# Tuning a nanobody against a cytochrome c domain

The target is a cytochrome c domain-containing protein from Gammaproteobacteria, and the binder is a nanobody.

Target sequence: MKTILLFSIITLASLTSSNLSAAGDAAAGKASYMICAACHGVKGEGNRGMQSPRLAGQDAWYIASSLKRFKDGTRGANDPVAATMVPMAKMLSDKQIEDVSAYIATL

Starting design: EVQLVESGGGLVQAGGSLGLSCSASGLTFPVAFSGWYRQAPGKQREFVARIISSGIITYADTVKGRFTISRDNAKNTVYLQMNSLKPEDTAVYYCSSMVAKLGLYWGQGTLVTVSS

The predicted pose of the binder on its target:
Amino acid sequence: MKTILLFSIITLASLTSSNLSAAGDAAAGKASYMICAACHGVKGEGNRGMQSPRLAGQDAWYIASSLKRFKDGTRGANDPVAATMVPMAKMLSDKQIEDVSAYIATL
Amino acid sequence: EVQLVESGGGLVQAGGSLGLSCSASGLTFPVAFSGWYRQAPGKQREFVARIISSGIITYADTVKGRFTISRDNAKNTVYLQMNSLKPEDTAVYYCSSMVAKLGLYWGQGTLVTVSS
């Protein structure tokens, strides 16, 4: 009986869509960003007086990896200026990190 | 709701010392960090000192070795001990605290005048 079964199996395997596992929801991230704006600016422009660098123009994957490393303590622990971001990152869930990073990338 | 109140400002001669306090009330969430900032007349507000929840402390280069930030969590109070004061330390000093989930709060400021 005929070759029809081979085509159906191949088609279904391609539905392992890597949908959205790496990309955050920027609309949701805007809400989480409001607390960041107090130091980093409403548009991510930074604030030298707060020792808070510009965030605008940075890639979402870099922001997300940086926040994860602040949160797990592998970044900022030995740099007193950057260490301020450790307690800030620990307040974020993993979902919020992805979402706020997607939002920051739009700034 | 959350209020920060500075105290301890005043007039002091160069070489003297002054201690500032910042009392917080209405705290319903942990403080992620607290700091001191100052603004001299006609200048932008600048960073002085910060203490984060883990106890790590940062100072501006212009105050290192002369100023000490400390914290009493039981009293919800942050201190700034200022020694070897100079006329260029003359400013309004503001305390600030980042309150988890709520955001950044500022006190009203306290004037420090250092005369030569």
């Amino acid at each position: 009986m005929k070759t029809i079964l081979l085509f159906s199996i191949i088609t279904l395997a391609s539905l392992t869509s890597s949908n959205l596992s790496a990309a955050g929801d920027a609309a949701a991230g805007k809400a989480s960003y409001m607390i960041c704006a107090a130091c980093h600016g409403v548009k991510g422009e930074g604030n030298r007086g707060m020792q808070s660098p510009r965030l605008a123009g940075q890639d979402a994957w870099y922001i997300a990896s940086s926040l994860k490393r602040f949160k797990d303590g592998t970044r900022g622990a030995n740099d007193p200026v950057a260490a301020t971001m450790v307690p800030m990152a620990k307040m974020l869930s993993d979902k919020q990190i992805e979402d706020v990073s997607a939002y920051i990338a739009t700034l | 709701e959350v209020q920060l109140v500075e105290s301890g400002g005043g007039l002091v001669q160069a070489g003297g010392s002054l201690g500032l306090s910042c009392s917080a009330s209405g705290l319903t969430f942990p403080v992620a960090f607290s700091g001191w900032y100052r603004q001299a007349p006609g200048k932008q507000r600048e960073f002085v000192a910060r203490i984060i929840s883990s106890g790590i402390i940062t100072y501006a280069d212009t105050v290192k070795g002369r100023f000490t930030i400390s914290r009493d969590n039981a009293k919800n109070t942050v201190y700034l001990q200022m020694n070897s004061l100079k006329p260029e330390d003359t400013a309004v000093y503001y305390c600030s605290s980042m309150v988890a989930k709520l955001g950044l709060y500022w006190g009203q400021g306290t004037l420090v005048t250092v005369s030569s």

Numbering runs sequentially along each chain, not by an antibody scheme. All structures and binding outcomes here are computed, not measured.

The binder starts against a largely helical, nonpolar surface. Its CDR1 meets target Thr84, Pro87 and Met88, its CDR2 covers the stretch from Pro80 to Pro87, and its CDR3 reaches Ala38, Met88 and Met91. Framework aromatics rest on target Met50 and Gln51.

Each candidate changes binder residues in the running best, and its changes are kept only if predicted binding improves.

## Arginine 50 to valine, serine 53 to tyrosine, threonine 58 to glycine

What's the binding verdict on these CDR2 changes?

Result: Unfavorable, with weaker predicted binding. Binder Arg50 hydrogen-bonds to target Gln51, Thr84 and the Met50 backbone, which valine's side chain cannot do. Glycine also removes the side chain lying on target Pro80 and Val81. No reliable pose emerges, so the cause is uncertain.

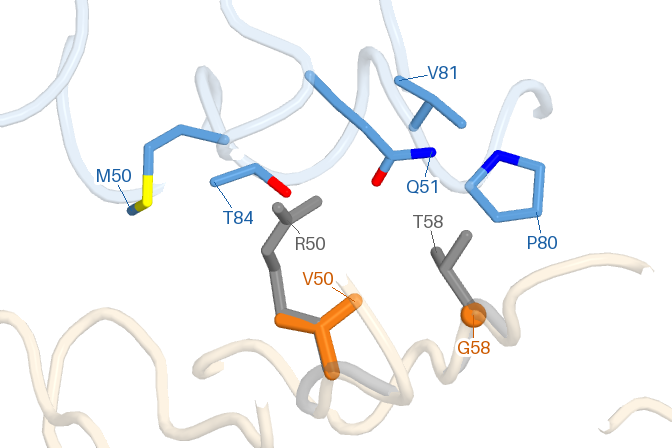
Arginine 50 to valine and threonine 58 to glycine, overlaid on the earlier pose near target Met50, Pro80 and Thr84, with old side chains gray, new ones orange and the target blue. Dashes in these pictures mark polar contacts in a single prediction; the text goes by what most predictions agree on, which may be fewer bonds.

## Phenylalanine 33 to leucine, arginine 50 to tyrosine, isoleucine 52 to valine

Does this candidate bind better or worse than the running best?

Result: Far worse, by prediction. All three original residues press on target Thr84, so replacing them together may undermine the centre of the interface. The candidate cannot be placed with confidence.

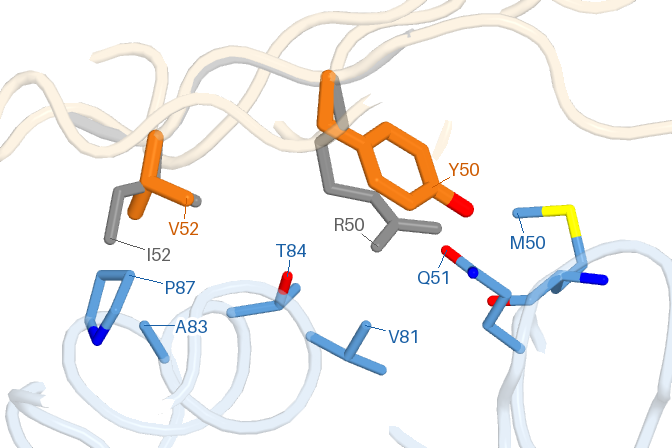
Arginine 50 to tyrosine and isoleucine 52 to valine, overlaid on the earlier pose near target Met50 and Thr84.

## Threonine 58 to valine

How does this CDR2 change affect affinity?

Result: Predicted affinity increases, making this the running best. Valine gives up threonine's hydrogen bond to the target Pro80 backbone but still packs against Pro80 and Val81. A methyl probably suits these nonpolar neighbours better than a hydroxyl.

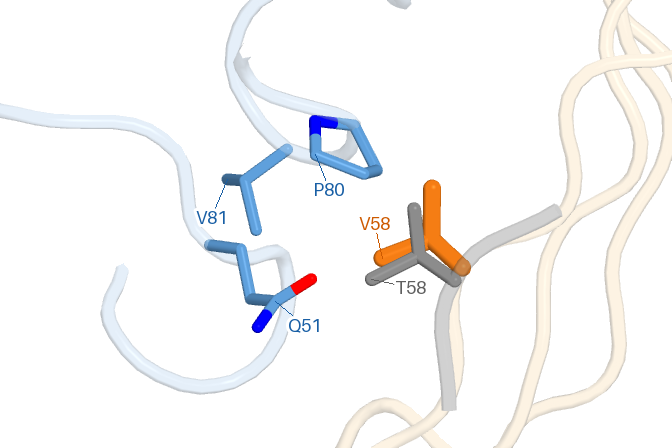
Threonine 58 to valine beside target Pro80 and Val81.

## Isoleucine 52 to threonine, valine 58 to asparagine, methionine 98 to leucine

Do these changes improve or worsen binding?

Result: They worsen it in the model. Binder Thr52 loses target Thr84 and Pro87, Asn58 trades Val81 for a hydrogen bond to Gln51, and Leu98 shifts from Ile35 toward Pro87 and Met91. Binder Arg50 also loses its bond to the target Met50 backbone. The gains apparently fail to cover the losses.

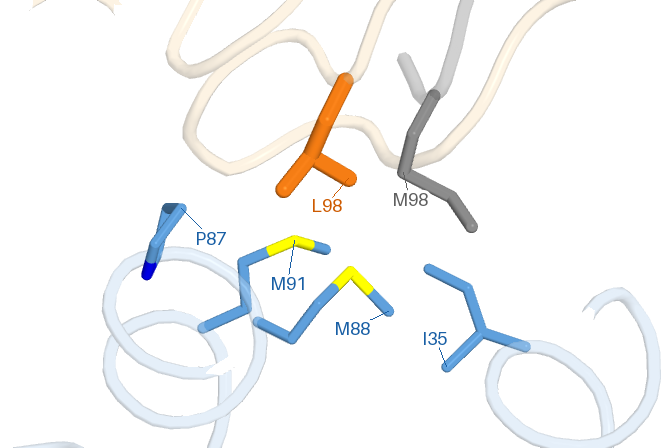
Methionine 98 to leucine among target Ile35, Pro87, Met88 and Met91.

## Leucine 104 to proline

Is this CDR3 variant a poorer binder than the running best?

Result: Yes, it is predicted to be poorer. Leucine rests on target Ala38, which the shorter proline only grazes, and binder Ala32 loses target Pro87. Reach seems to matter here, though proline may also constrain the loop.

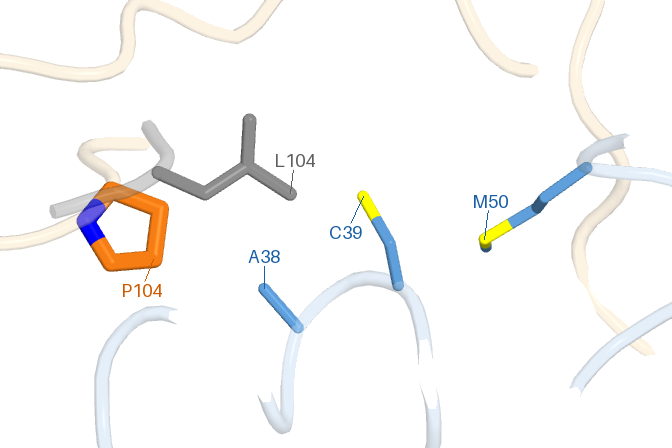
Leucine 104 to proline near target Ala38.

## Alanine 32 to glycine, phenylalanine 33 to arginine, leucine 104 to aspartate

What's the verdict on these CDR1 and CDR3 changes?

Result: Strongly unfavorable, with much weaker predicted binding and no dependable pose. Glycine removes the methyl that touches target Pro87, while charges replace the nonpolar side chains against Met88 and Ala38. Burying those charges would likely be costly.

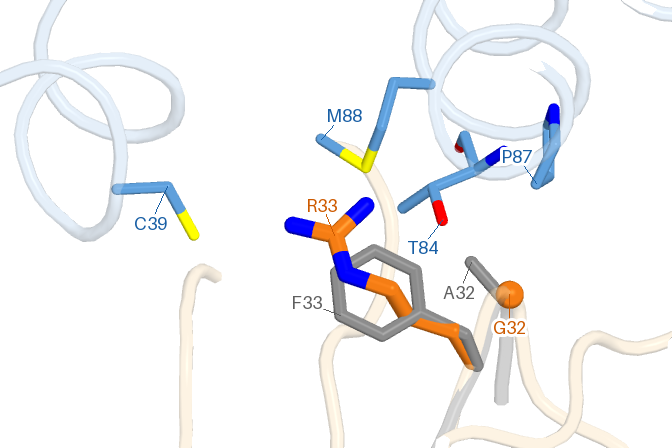
Phenylalanine 33 to arginine and alanine 32 to glycine, overlaid on the earlier pose near target Pro87 and Met88.

## Arginine 50 to alanine, isoleucine 56 to threonine, valine 58 to serine

Do these changes leave binding better or worse?

Result: Far worse, the model predicts, and the pose is unresolved. Alanine cannot supply arginine's hydrogen bonds, and both residues covering target Pro80 become polar. Their separate effects cannot be told apart.

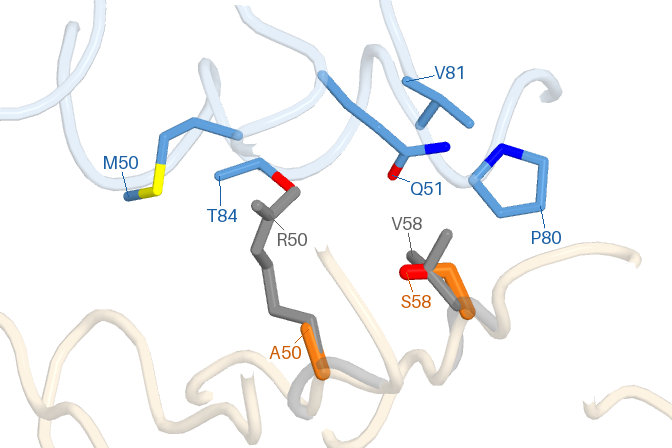
Valine 58 to serine and arginine 50 to alanine, overlaid on the earlier pose near target Met50 and Pro80.

## Isoleucine 52 to threonine

What does this change alone do to affinity?

Result: Computed affinity decreases. Isoleucine spans target Ala83, Thr84 and Pro87, whereas threonine only brushes Ala83 and Thr84. This helix face seems to need the larger, nonpolar side chain.

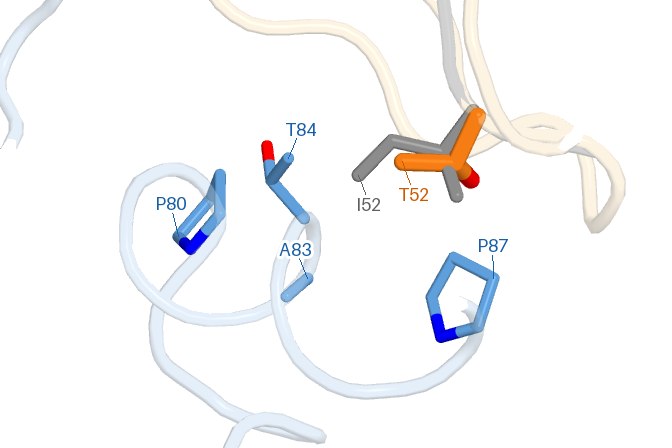
Isoleucine 52 to threonine beside target Ala83, Thr84 and Pro87.

## Phenylalanine 33 to asparagine, isoleucine 52 to leucine

Does this pair improve or worsen binding?

Result: It greatly worsens predicted binding, leaving no trustworthy pose. A small amide replaces the ring on target Thr84 and Met88, and leucine branches differently from isoleucine. Either could spoil the fit along this helix.

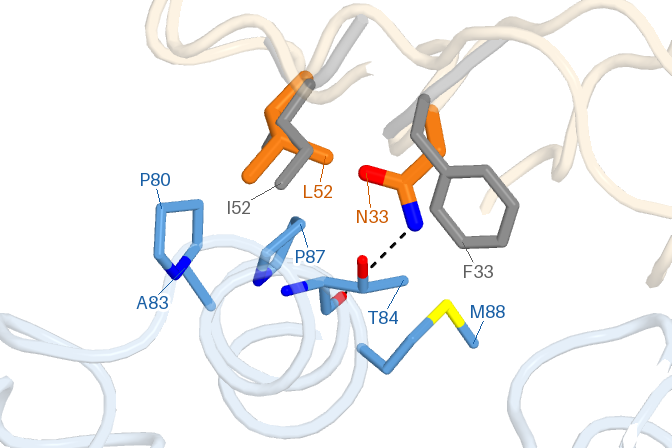
Isoleucine 52 to leucine and phenylalanine 33 to asparagine near target Thr84 and Met88.

## Methionine 98 to isoleucine

Is this CDR3 variant a poorer binder?

Result: Yes, poorer in the model. Isoleucine keeps target Ile35 and Met88 and adds Met91, but binder Ala100 loses Met91 and binder Ala32 loses Pro87. Flexible, unbranched methionine may accommodate its neighbours more easily.

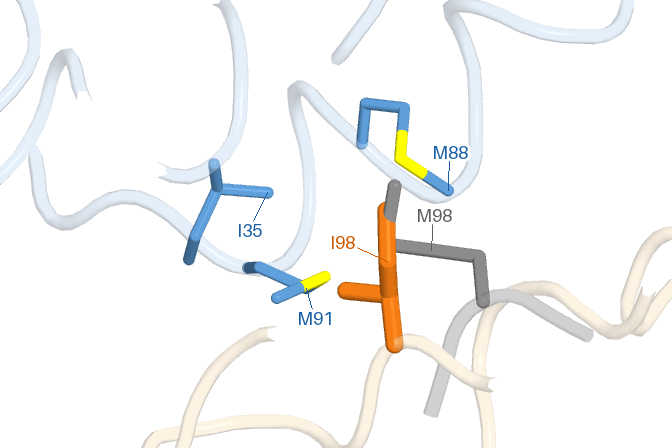
Methionine 98 to isoleucine among target Ile35, Met88 and Met91.

## Arginine 50 to isoleucine, isoleucine 56 to serine, leucine 104 to isoleucine

What's the binding verdict here?

Result: Strongly unfavorable, with much weaker binding expected. Isoleucine's side chain cannot hydrogen-bond to target Met50 or Thr84, and serine offers Pro80 and Ala83 little surface. Without a credible pose, these explanations remain guesses.

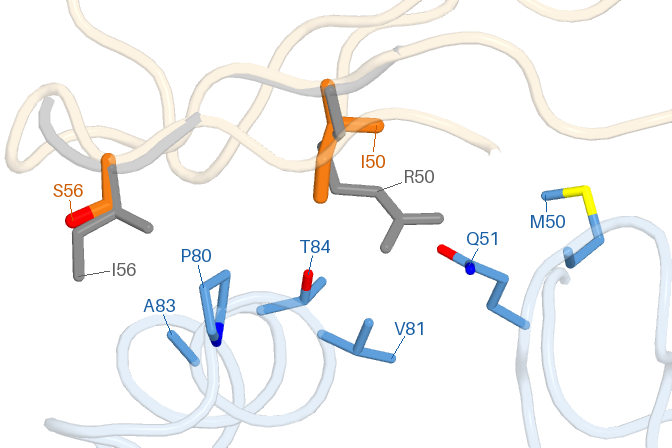
Arginine 50 to isoleucine and isoleucine 56 to serine, overlaid on the earlier pose near target Met50 and Pro80.

## Arginine 50 to lysine, isoleucine 57 to phenylalanine, leucine 104 to isoleucine

Does this candidate bind better or worse?

Result: Far worse by prediction, with no settled pose. Lysine keeps the charge but lacks the broad guanidinium group that bridges target Met50 and Thr84. The new ring near target Pro80 or the altered branching near Ala38 could also be responsible.

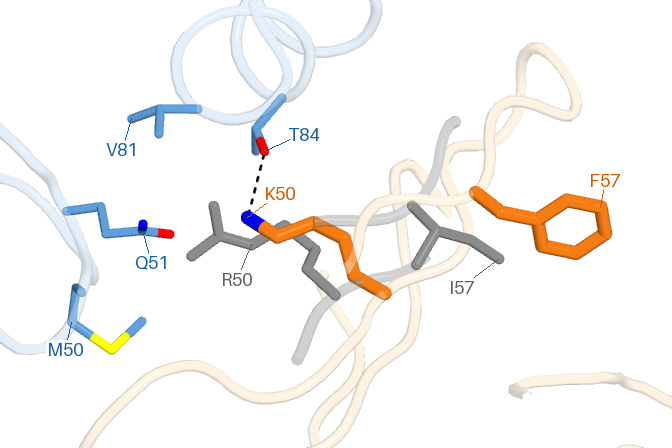
Arginine 50 to lysine and isoleucine 57 to phenylalanine near target Met50, Val81 and Thr84.

## Phenylalanine 33 to tryptophan, isoleucine 52 to arginine, valine 58 to isoleucine

How do these changes affect affinity?

Result: Predicted affinity falls sharply. Each side chain grows where the original already touches the target, and arginine brings charge toward Ala83 and Pro87. Crowding is plausible, though the pose is too uncertain to confirm it.

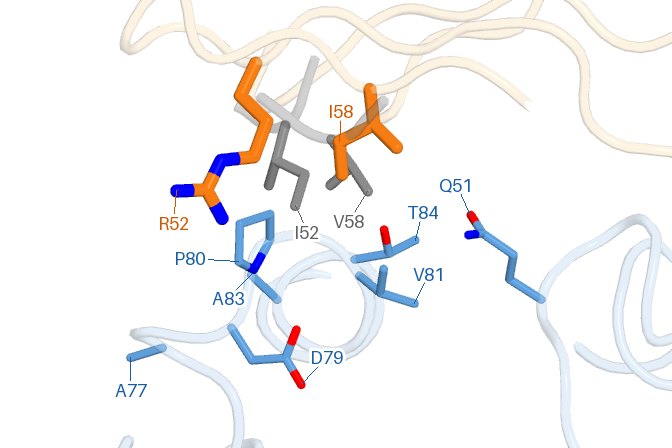
Isoleucine 52 to arginine and valine 58 to isoleucine near target Pro80, Ala83 and Thr84.

## Valine 58 to alanine, lysine 101 to proline

Do these changes improve or worsen binding?

Result: They improve predicted binding, and both are kept. Alanine still touches target Pro80 and Val81. Proline, like lysine before it, only skims target Ile35, but may stiffen CDR3. The contacts do not explain the gain, and neither change can take sole credit.

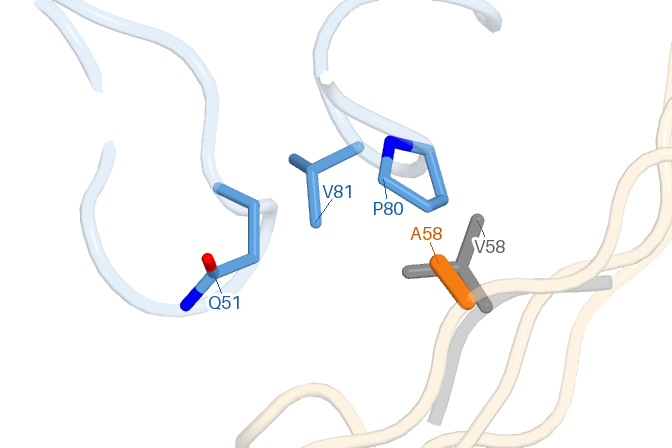
Valine 58 to alanine beside target Pro80 and Val81.

## Valine 31 to isoleucine, isoleucine 56 to threonine, alanine 100 to leucine

Is this variant a poorer binder than the running best?

Result: No, it is predicted to be better, and all three changes carry forward. Binder Leu100 extends alanine's contact with target Met91 to Ile35 and Met88. Binder Thr56 retains target Pro80 and Ala83, while position 31 still makes no lasting contact. Filling the hydrophobic patch plausibly helps, but that change is not tested alone.

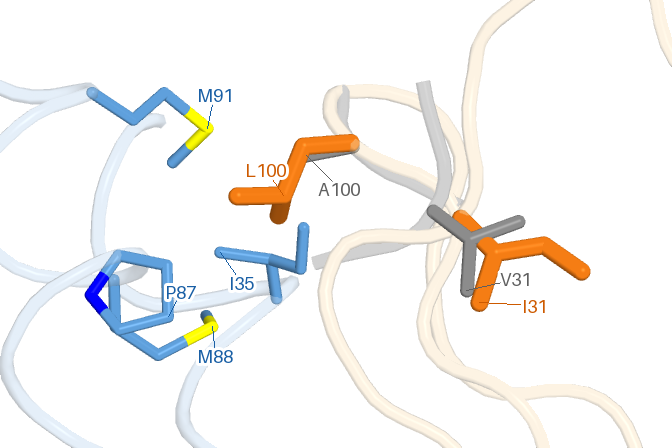
Alanine 100 to leucine and valine 31 to isoleucine, with target Ile35, Met88 and Met91.

## Arginine 50 to leucine, leucine 100 to tryptophan

What's the verdict on this pair?

Result: Strongly unfavorable, with far weaker computed binding and no convincing pose. Leucine forfeits arginine's hydrogen bonds, and tryptophan may be too large for the space between target Ile35, Met88 and Met91.

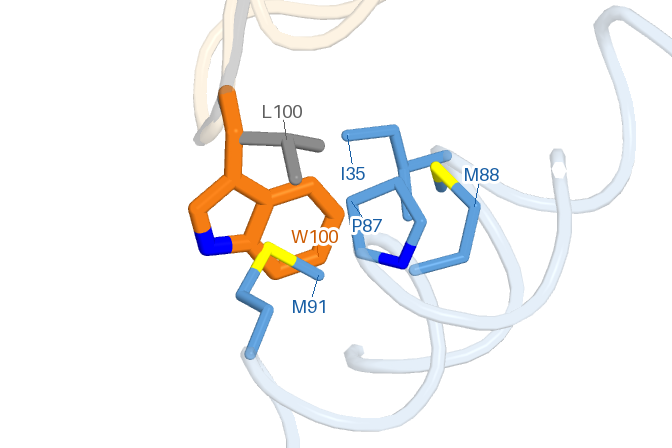
Leucine 100 to tryptophan, overlaid on the earlier pose near target Ile35, Met88 and Met91.

## Leucine 100 to methionine, proline 101 to serine, leucine 104 to histidine

Do these CDR3 changes leave binding better or worse?

Result: Far worse in the model, which cannot place the binder reliably. Methionine and serine add flexibility near target Ile35 and Met91, while histidine brings polarity to Ala38. Together they may unsettle the loop.

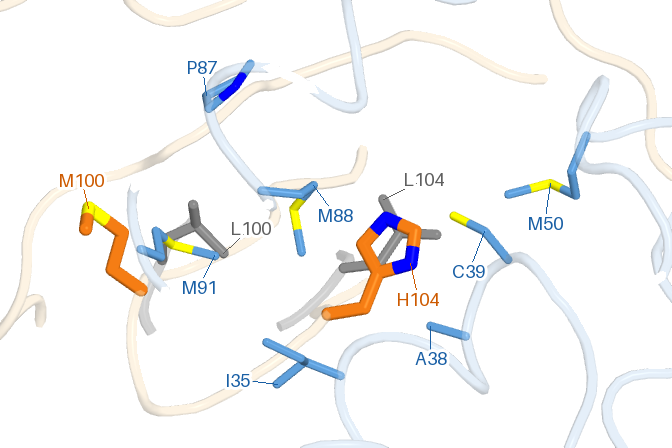
Leucine 100 to methionine and leucine 104 to histidine near target Ile35, Ala38 and Met91.

## Alanine 58 to arginine

What does this change do to affinity?

Result: Predicted affinity decreases, although arginine keeps target Pro80 and Val81 and gains packing and a hydrogen bond with Gln51. Contacts alone do not explain this, but confining a long, charged side chain may cost more than the bond returns.

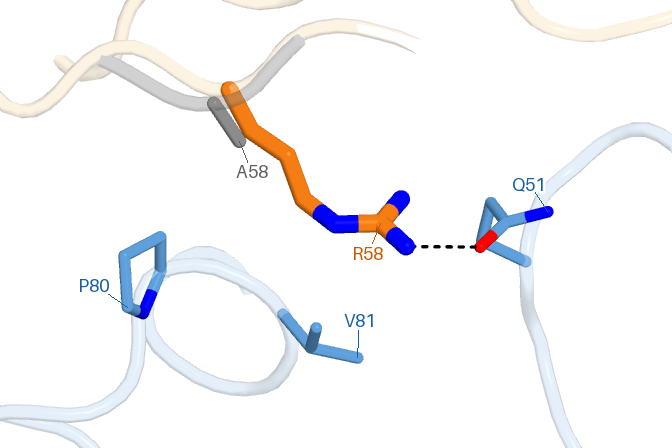
Alanine 58 to arginine beside target Gln51, Pro80 and Val81.

## Alanine 32 to methionine, alanine 58 to phenylalanine

Does this pair improve or worsen binding?

Result: It worsens predicted binding. Binder Met32 still meets target Pro87, and Phe58 still meets Pro80 and Val81. The added bulk finds no new partners and may strain the fit at either site.

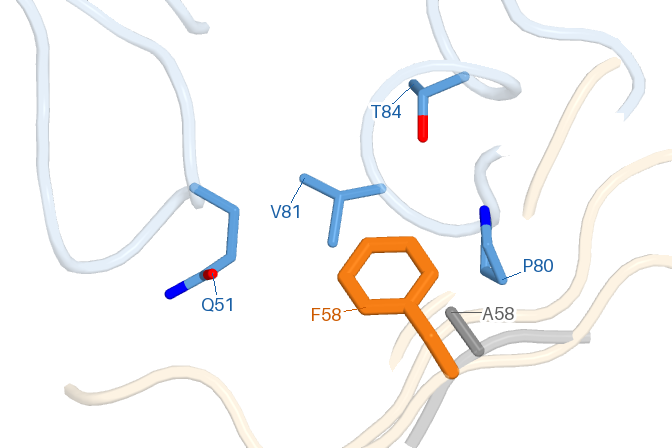
Alanine 58 to phenylalanine beside target Pro80 and Val81.

## What this target wants from a binder

The best design overall carries valine 31 to isoleucine, isoleucine 56 to threonine, threonine 58 to alanine, alanine 100 to leucine and lysine 101 to proline. It is predicted to bind far better than the start, with moderate confidence in the modelled interface.

Final design: EVQLVESGGGLVQAGGSLGLSCSASGLTFPIAFSGWYRQAPGKQREFVARIISSGTIAYADTVKGRFTISRDNAKNTVYLQMNSLKPEDTAVYYCSSMVLPLGLYWGQGTLVTVSS

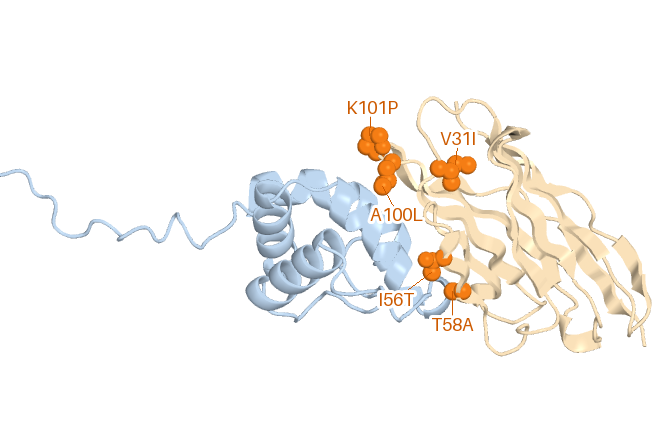
The final complex, with the target pale blue, the binder pale orange and changed side chains as orange spheres.

The predictions favor a hydrophobic interface around binder Arg50, which hydrogen-bonds to target Thr84 and the Met50 backbone. Every candidate replacing it fares worse, though each carries other changes too. Binder Phe33 and Ile52 cover the Thr84 helix, Met98 and Leu100 fill the patch around Ile35, Met88 and Met91, and Leu104 reaches Ala38. Framework Tyr37, Phe47 and Trp106 lie against target Met50 and Gln51.

Binder position 58 appears to prefer a small nonpolar side chain, alanine or valine, while position 56 tolerates threonine. The predictions argue against bulk or charge at 58, threonine at 52, branching at 98 and proline at 104, and against adding a hydrogen bond at the expense of a snug nonpolar fit.